# Designing a Minibinder Against a DUF6362 Domain-Containing Protein

The target is a DUF6362 domain-containing protein from Paracoccaceae, and the binder is an 86-residue minibinder.

Target sequence: MADWTPSIVEARLAEAAWVLKRLPEPRLSGYFSTWPEFAYSFADKVEQEPKLMRVLPSPKAISRMEETLTWTVGLDPVDGKIIWLRAYGTRWKEICWTVGLQRSAANQHWLFGLSVIALRLNNRRFNRNLSKQKVIKLAGAA

Starting binder sequence, the first incumbent: SKEEVLKALERIDKIFDNFIKILETSGDSEEAIELLKNLKKGLEELIEKRKKSDNEEDEESSLITALQILKAAFREFLGVDPDKQQ

Every structure and every binding outcome described here was computed, not measured in a laboratory.

## 1. Arg11 and Asn18

The first design carried two substitutions in binder helix 1, arginine 11 to glutamine and asparagine 18 to glutamic acid. Together they were predicted to diminish binding, so the starting design remained the incumbent. Arg11 had formed a salt bridge with the target's Glu66, while Asn18 had hydrogen-bonded to Thr72, both its side chain and its backbone, and touched Val73. Gln11 met only Thr70, Glu18 kept only Val73, and the binder's pose shifted. A likely reason is that neutral glutamine cannot replace arginine's charge pairing with Glu66.

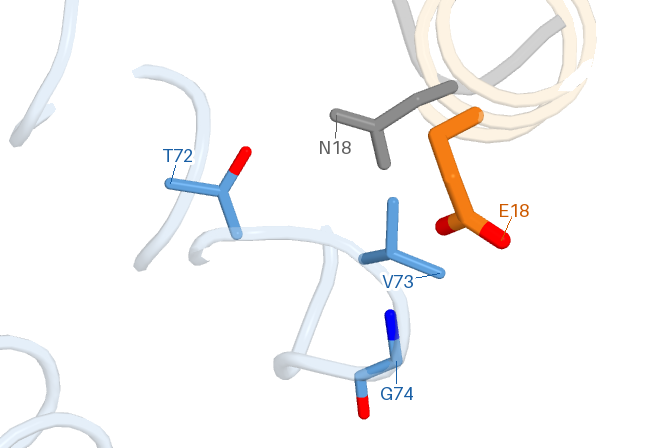
Asparagine 18 to glutamic acid, with the old side chain in gray, the new one in orange and the target's Thr72, Val73 and Gly74 in blue. The close-ups each come from a single predicted structure, whose polar contacts are dashed; some don't hold up in repeat predictions, and the text doesn't count them.

## 2. Gln68 and Phe74

This design changed two helix 3 residues, glutamine 68 to valine and phenylalanine 74 to tryptophan. The pair was predicted to boost binding and became the new incumbent. Gln68 had touched the target's Pro24 and Phe42; Val68 also reached Pro26 and Phe38. Phe74 had sat against Leu20, Trp84 and Tyr88, and Trp74 kept all three while adding Ala17 and Lys21. Larger nonpolar contact probably helped, though the two contributions cannot be separated.

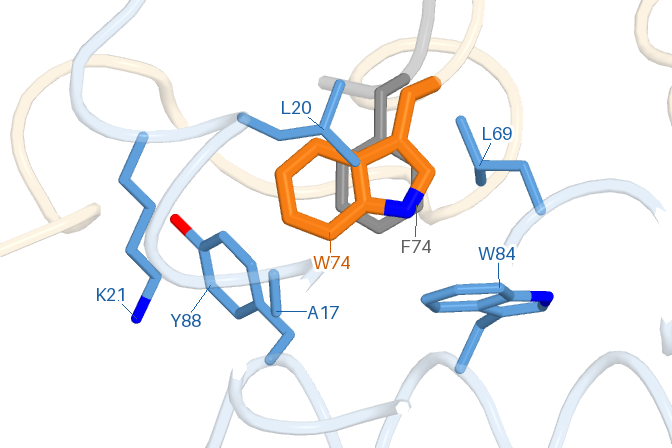
Phenylalanine 74 to tryptophan, beside the target's Ala17, Leu20, Lys21, Leu69, Trp84 and Tyr88.

## 3. Asn18 and Ile64

Next came asparagine 18 to threonine in helix 1 and isoleucine 64 to glutamic acid in helix 3. The combination was computed to be unfavorable, and the incumbent was kept. Thr18 still met the target's Val73 but lost both hydrogen bonds to Thr72. Ile64 had rested against Val46, Met53 and Leu56, of which Glu64 retained only Leu56. A charged side chain is probably a poor match for that nonpolar patch.

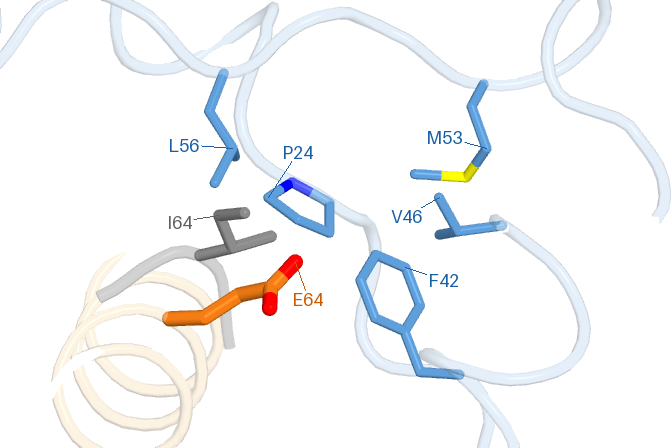
Isoleucine 64 to glutamic acid, near the target's Pro24, Phe42, Val46, Met53 and Leu56.

## 4. Ala8 and Val68

Here alanine 8 became valine in helix 1, and valine 68 became methionine in helix 3. Predicted binding was essentially unchanged, and the incumbent was not replaced. Residue 8 made only marginal contact with the target's Glu66 in either form. Met68 kept Pro24, Pro26 and Phe42 but gave up Phe38. Methionine and valine are both nonpolar, which may be why the exchange mattered so little.

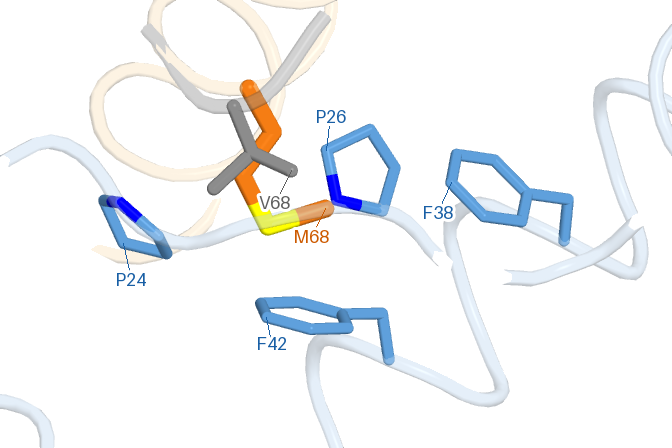
Valine 68 to methionine, among the target's Pro24, Pro26, Phe38 and Phe42.

## 5. Ser26 and Lys71

Serine 26 to leucine, at the end of helix 1, was paired with lysine 71 to arginine in helix 3. This design was predicted to boost binding, and both substitutions were carried forward. Ser26 had no steady partner on the target, whereas Leu26 lay against Val78 and Lys81. Lys71 had hydrogen-bonded to the backbone of Leu20, Lys21 and Leu23; Arg71 kept only the bond to Leu20, but preserved the salt bridge with Glu25. The new nonpolar contact from Leu26 may account for the gain, although arginine's share is unknown.

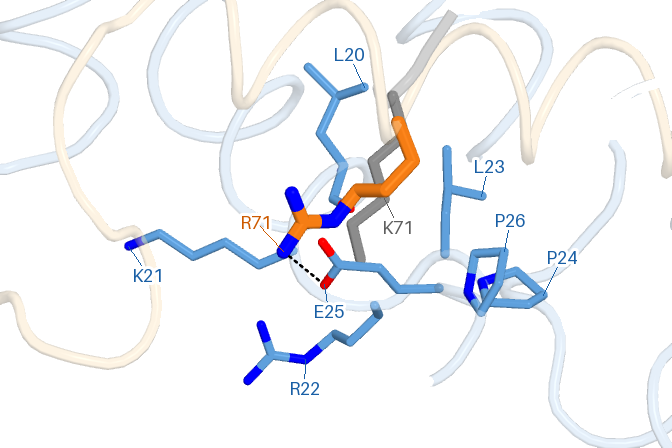
Lysine 71 to arginine, facing the target's Leu20, Lys21, Arg22, Leu23, Pro24, Glu25 and Pro26.

## 6. Glu45 and Arg71

This design combined glutamic acid 45 to arginine in helix 2 with arginine 71 to leucine in helix 3. It was predicted to diminish binding severely, and the incumbent stood. Glu45 had only grazed the target's Tyr40. Arg71 had held a salt bridge with Glu25, a hydrogen bond to the backbone of Leu20 and contact with Leu23. The model gave no reliable placement for the new design, so its contacts cannot be read. Leucine's inability to pair with Glu25's charge is a plausible cause.

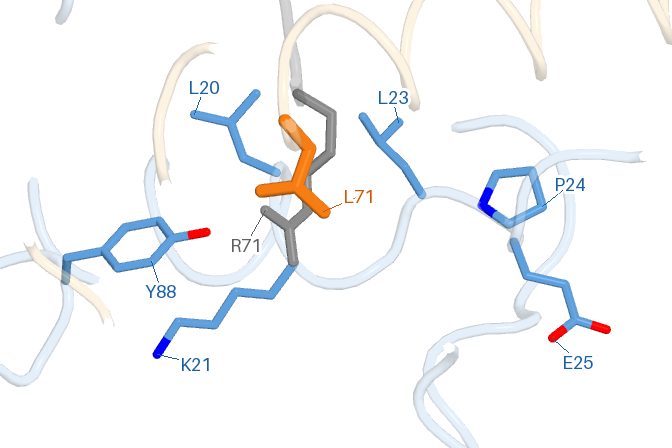
Arginine 71 to leucine, by the target's Leu20, Lys21, Leu23, Pro24, Glu25 and Tyr88.

## 7. Leu35 and Lys41

Two helix 2 residues changed, leucine 35 to alanine and lysine 41 to serine. The result was computed to be neither favorable nor unfavorable, and the incumbent was retained. Leu35 had touched the target's Phe32, Trp35 and Pro36; the smaller Ala35 reached only Phe32. Lys41 had come marginally close to Tyr40, and Ser41 met nothing steadily. These edge contacts apparently contributed little to predicted binding.

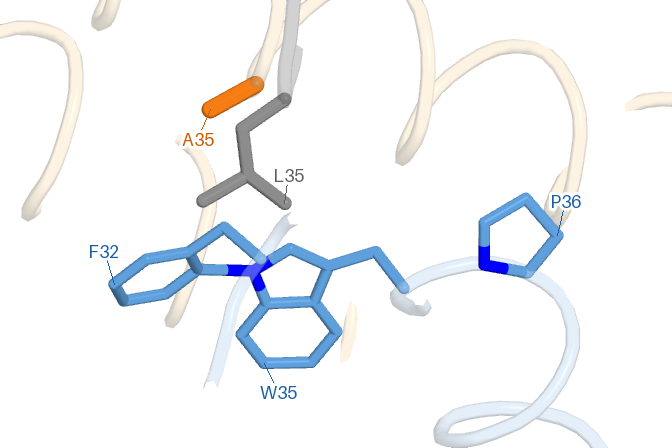
Leucine 35 to alanine, next to the target's Phe32, Trp35 and Pro36.

## 8. Glu60 and Leu67

In helix 3, glutamic acid 60 became arginine and leucine 67 became isoleucine. The pair was predicted to diminish binding, and neither substitution was adopted. Arg60 lost Glu60's contact with the target's Met53. Ile67 met the same two residues as Leu67 had, Leu23 and Ile62, but the neighboring binder residue Leu70 lost Leu20 and Met65. That loss may matter more than anything at position 67 itself.

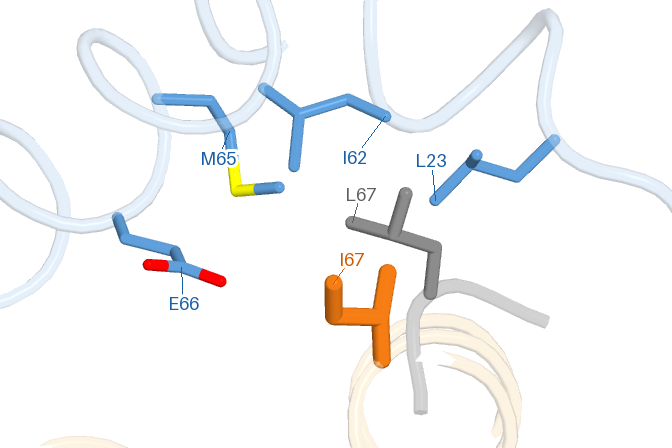
Leucine 67 to isoleucine, close to the target's Leu23, Ile62, Met65 and Glu66.

## 9. Ile15 and Leu67

Isoleucine 15 to valine in helix 1 was tested together with leucine 67 to glutamine in helix 3. The design was computed to be favorable and became the incumbent. Val15 kept Ile15's contacts with the target's Leu69 and Thr70. Gln67 held on to Leu23 but released Ile62, and binder residues Glu60, Ser61 and Ile64 each lost a contact as well. The listed contacts therefore do not explain the improvement.

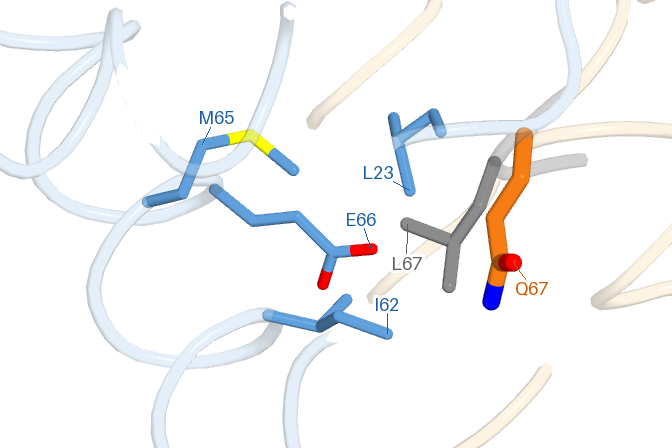
Leucine 67 to glutamine, near the target's Leu23, Ile62, Met65 and Glu66.

## 10. Leu46 and Ser61

This design changed leucine 46 to isoleucine in helix 2 and serine 61 to glutamine in helix 3. It was predicted to diminish binding, leaving the incumbent in place. Leu46 had only brushed the target's Tyr40, and Ile46 lost even that. Ser61 had lain at the margin of Ala43 and Glu47; Gln61 stayed marginal to Glu47 alone. Changes this small do not account for the outcome.

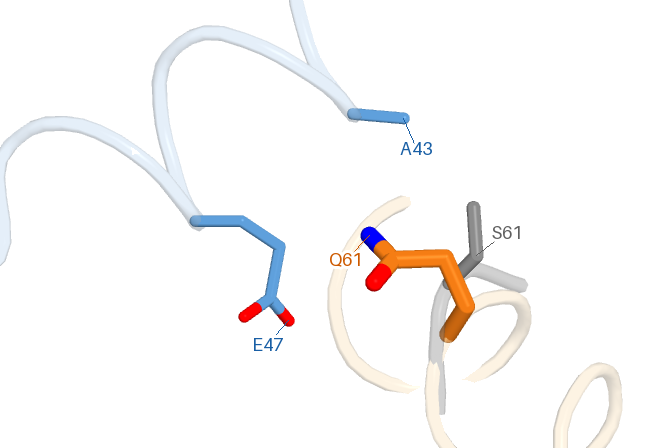
Serine 61 to glutamine, beside the target's Ala43 and Glu47.

## 11. Ser61 and Val68

Two helix 3 substitutions followed, serine 61 to tyrosine and valine 68 to glutamine. Binding was predicted to fall, and the incumbent held its place. Tyr61 made firmer contact with the target's Ala43. Gln68 touched Pro24 and Phe42 but lost Val68's contacts with Pro26 and Trp35. Arg71 even gained hydrogen bonds to the backbone of Lys21 and Leu23. Polar glutamine probably suits this proline-rich, aromatic surface less well than valine.

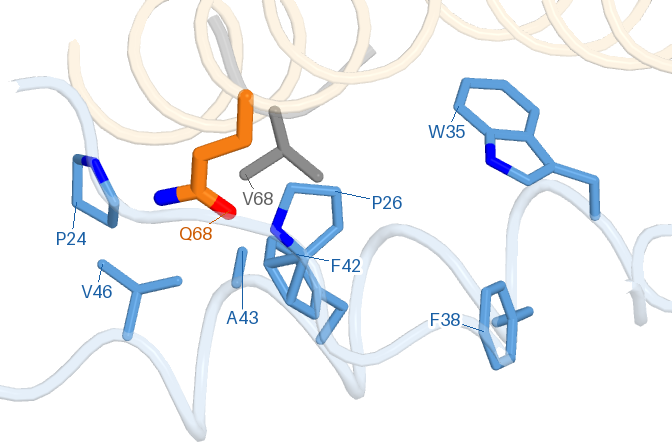
Valine 68 to glutamine, with the target's Pro24, Pro26, Trp35, Phe38, Phe42, Ala43 and Val46.

## 12. Phe19 and Leu78

Phenylalanine 19 to histidine in helix 1 was joined to leucine 78 to tyrosine in helix 3. The combination was computed to be strongly unfavorable, so the incumbent carried on. Phe19 had made only slight contact with the target's Leu69 and Trp84, whereas Leu78 had sat firmly against Trp84, Leu85 and Tyr88. No dependable pose emerged for the new design. The bulkier tyrosine may not fit where leucine did, but histidine 19 could also be responsible.

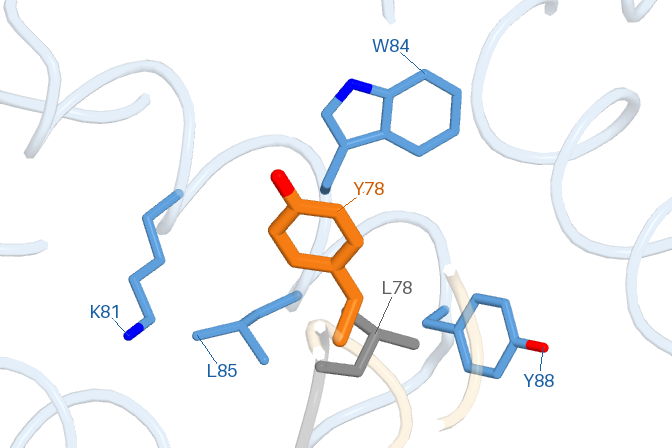
Leucine 78 to tyrosine, against the target's Lys81, Trp84, Leu85 and Tyr88.

## 13. Arg75 and Asp81

Arginine 75 became tyrosine in helix 3, and aspartic acid 81 became asparagine in the loop that follows. This design was predicted to boost binding and was taken as the new incumbent. Arg75 had formed a salt bridge with the target's Glu25; Tyr75 gave that up and met Tyr88 instead. Residue 81 had no steady target contact before or after. Arg71 still paired with Glu25, which may have made the second salt bridge expendable.

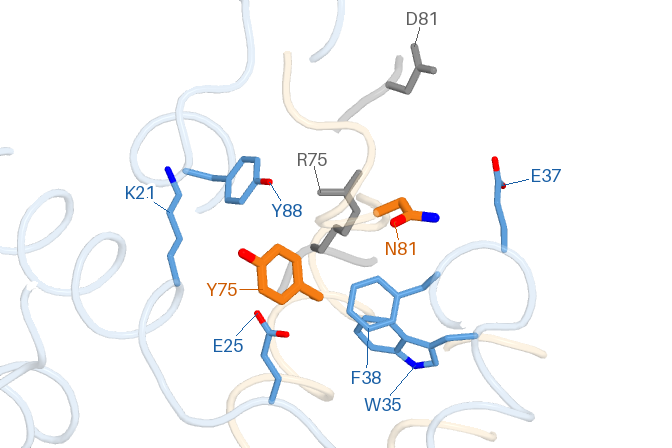
Arginine 75 to tyrosine and aspartic acid 81 to asparagine, near the target's Lys21, Glu25, Trp35, Glu37, Phe38 and Tyr88.

## 14. Arg11 and Asn81

Arginine 11 to tyrosine in helix 1 was combined with asparagine 81 to phenylalanine in the loop. The design was computed to be unfavorable, and the incumbent was kept. Tyr11 lost the salt bridge with the target's Glu66, though it gained hydrogen bonds to Glu66's backbone and to Thr70, plus contact with Leu69. Phe81 formed a hydrogen bond to Tyr88 through its own backbone, and the pose shifted. The lost charge pairing may have outweighed the new contacts.

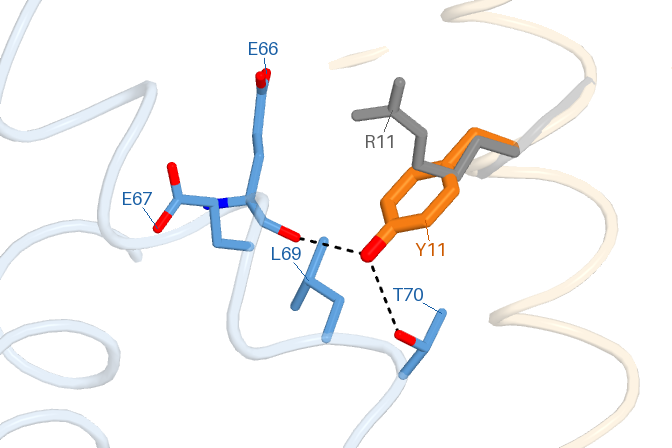
Arginine 11 to tyrosine, with the old binder laid onto the new pose and the target's Glu66, Glu67, Leu69 and Thr70 drawn.

## 15. Ile22 and Asp83

This design held isoleucine 22 to tyrosine in helix 1 and aspartic acid 83 to leucine in the loop after helix 3. It was predicted to diminish binding by a wide margin, and the incumbent was unchanged. Ile22 had nestled against the target's Pro77 and Gly80. Tyr22 kept both, touched Leu75 and hydrogen-bonded to the backbone of Thr72 and Leu75. Yet the pose shifted, and Asn18 lost its hydrogen bond to Thr72's side chain. Tyrosine's extra bulk may have forced that shift; residue 83 touched nothing steadily in either form.

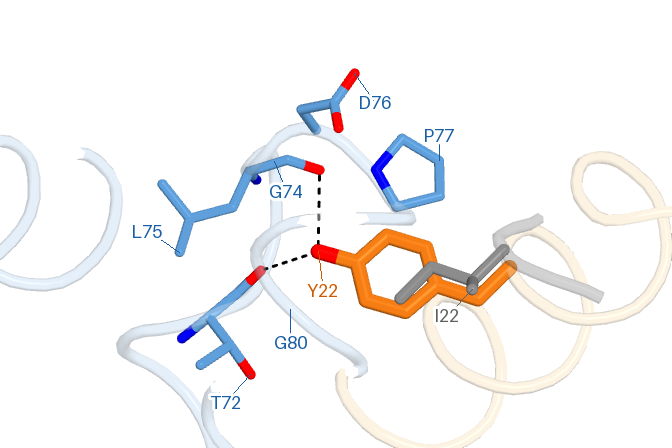
Isoleucine 22 to tyrosine, with the old binder laid onto the new pose and the target's Thr72, Gly74, Leu75, Asp76, Pro77 and Gly80 drawn.

## 16. Leu78 and Asp83

Leucine 78 to aspartic acid in helix 3 was paired with aspartic acid 83 to glutamic acid in the loop. Predicted binding dropped sharply, and the incumbent remained. Leu78 had again been resting on the target's Trp84, Leu85 and Tyr88, while Asp83 had no steady contact. The model could not place this design with confidence. A negative charge is probably ill suited to such a largely nonpolar surface.

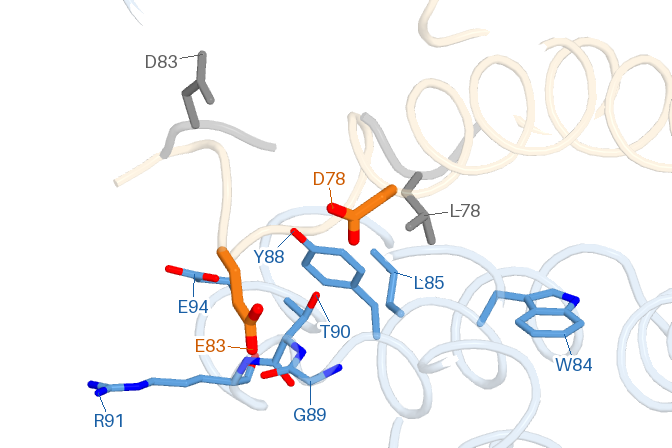
Leucine 78 to aspartic acid and aspartic acid 83 to glutamic acid, with the variant laid onto the earlier design's pose near the target's Trp84, Leu85, Tyr88, Gly89, Thr90, Arg91 and Glu94.

## 17. Val68 and Asp83

Valine 68 became glutamic acid in helix 3, and aspartic acid 83 became methionine in the loop. Together they were predicted to diminish binding, and the incumbent was not displaced. Val68 had touched the target's Pro24, Glu25 and Pro26; Glu68 kept the prolines but lost Glu25. Met83 gained Gln48, yet the pose shifted and Arg11 lost its salt bridge with Glu66. Repulsion between Glu68 and the target's like-charged Glu25 may have contributed.

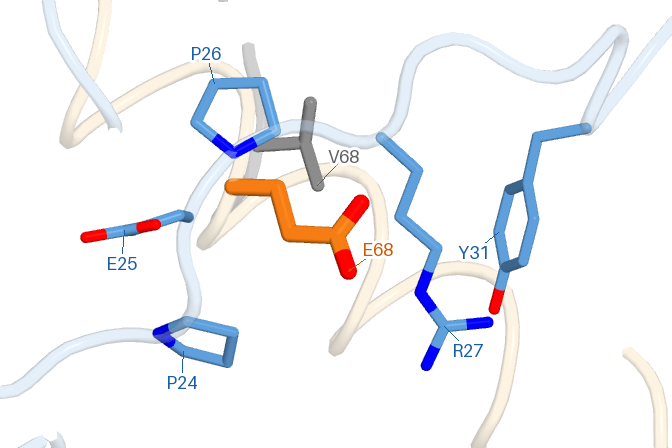
Valine 68 to glutamic acid, by the target's Pro24, Glu25, Pro26, Arg27 and Tyr31.

## The final design

The best design overall was the one adopted in trial 13. It was predicted to bind far better than the starting design, from which it differs by eight substitutions: Val15, Leu26, Gln67, Val68, Arg71, Trp74, Tyr75 and Asn81.

Final binder sequence: SKEEVLKALERIDKVFDNFIKILETLGDSEEAIELLKNLKKGLEELIEKRKKSDNEEDEESSLITAQVILRAAWYEFLGVNPDKQQ

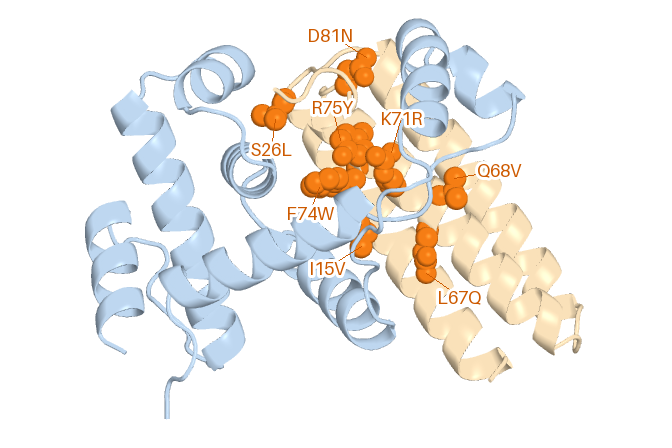
The whole final complex, with the target in pale blue, the binder in pale orange and the side chains that differ from the start as orange spheres.

## What this target wants from a binder

Because substitutions were always tested in pairs, these lessons are what the predictions favor, not isolated effects. On helix 3, they favor a broad nonpolar surface against the target's Leu20, Trp84, Leu85 and Tyr88: tryptophan at 74, tyrosine at 75 and leucine at 78, where both tyrosine and aspartic acid coincided with severe losses. Position 68, beside Pro24 and Pro26, favors a nonpolar side chain; valine and methionine scarcely differed, while glutamine and glutamic acid accompanied weaker predictions. Position 71 favors a positive charge facing Glu25, with arginine in the best design and leucine in a very poor one. Position 67 accepted glutamine, for reasons the contacts leave open.

On helix 1, the predictions favor arginine at 11 to pair with Glu66, asparagine at 18 to hydrogen-bond with Thr72, and isoleucine at 22 against Pro77 and Gly80. Leucine at 26 adds nonpolar contact with Val78 and Lys81. What to avoid is a negative charge on the nonpolar patches, the loss of the charge pairs with Glu25 and Glu66, and extra bulk at 22 or 78. New contacts alone are a poor guide: tyrosine at 11 and at 22 each gained some, yet both designs were predicted to bind less well.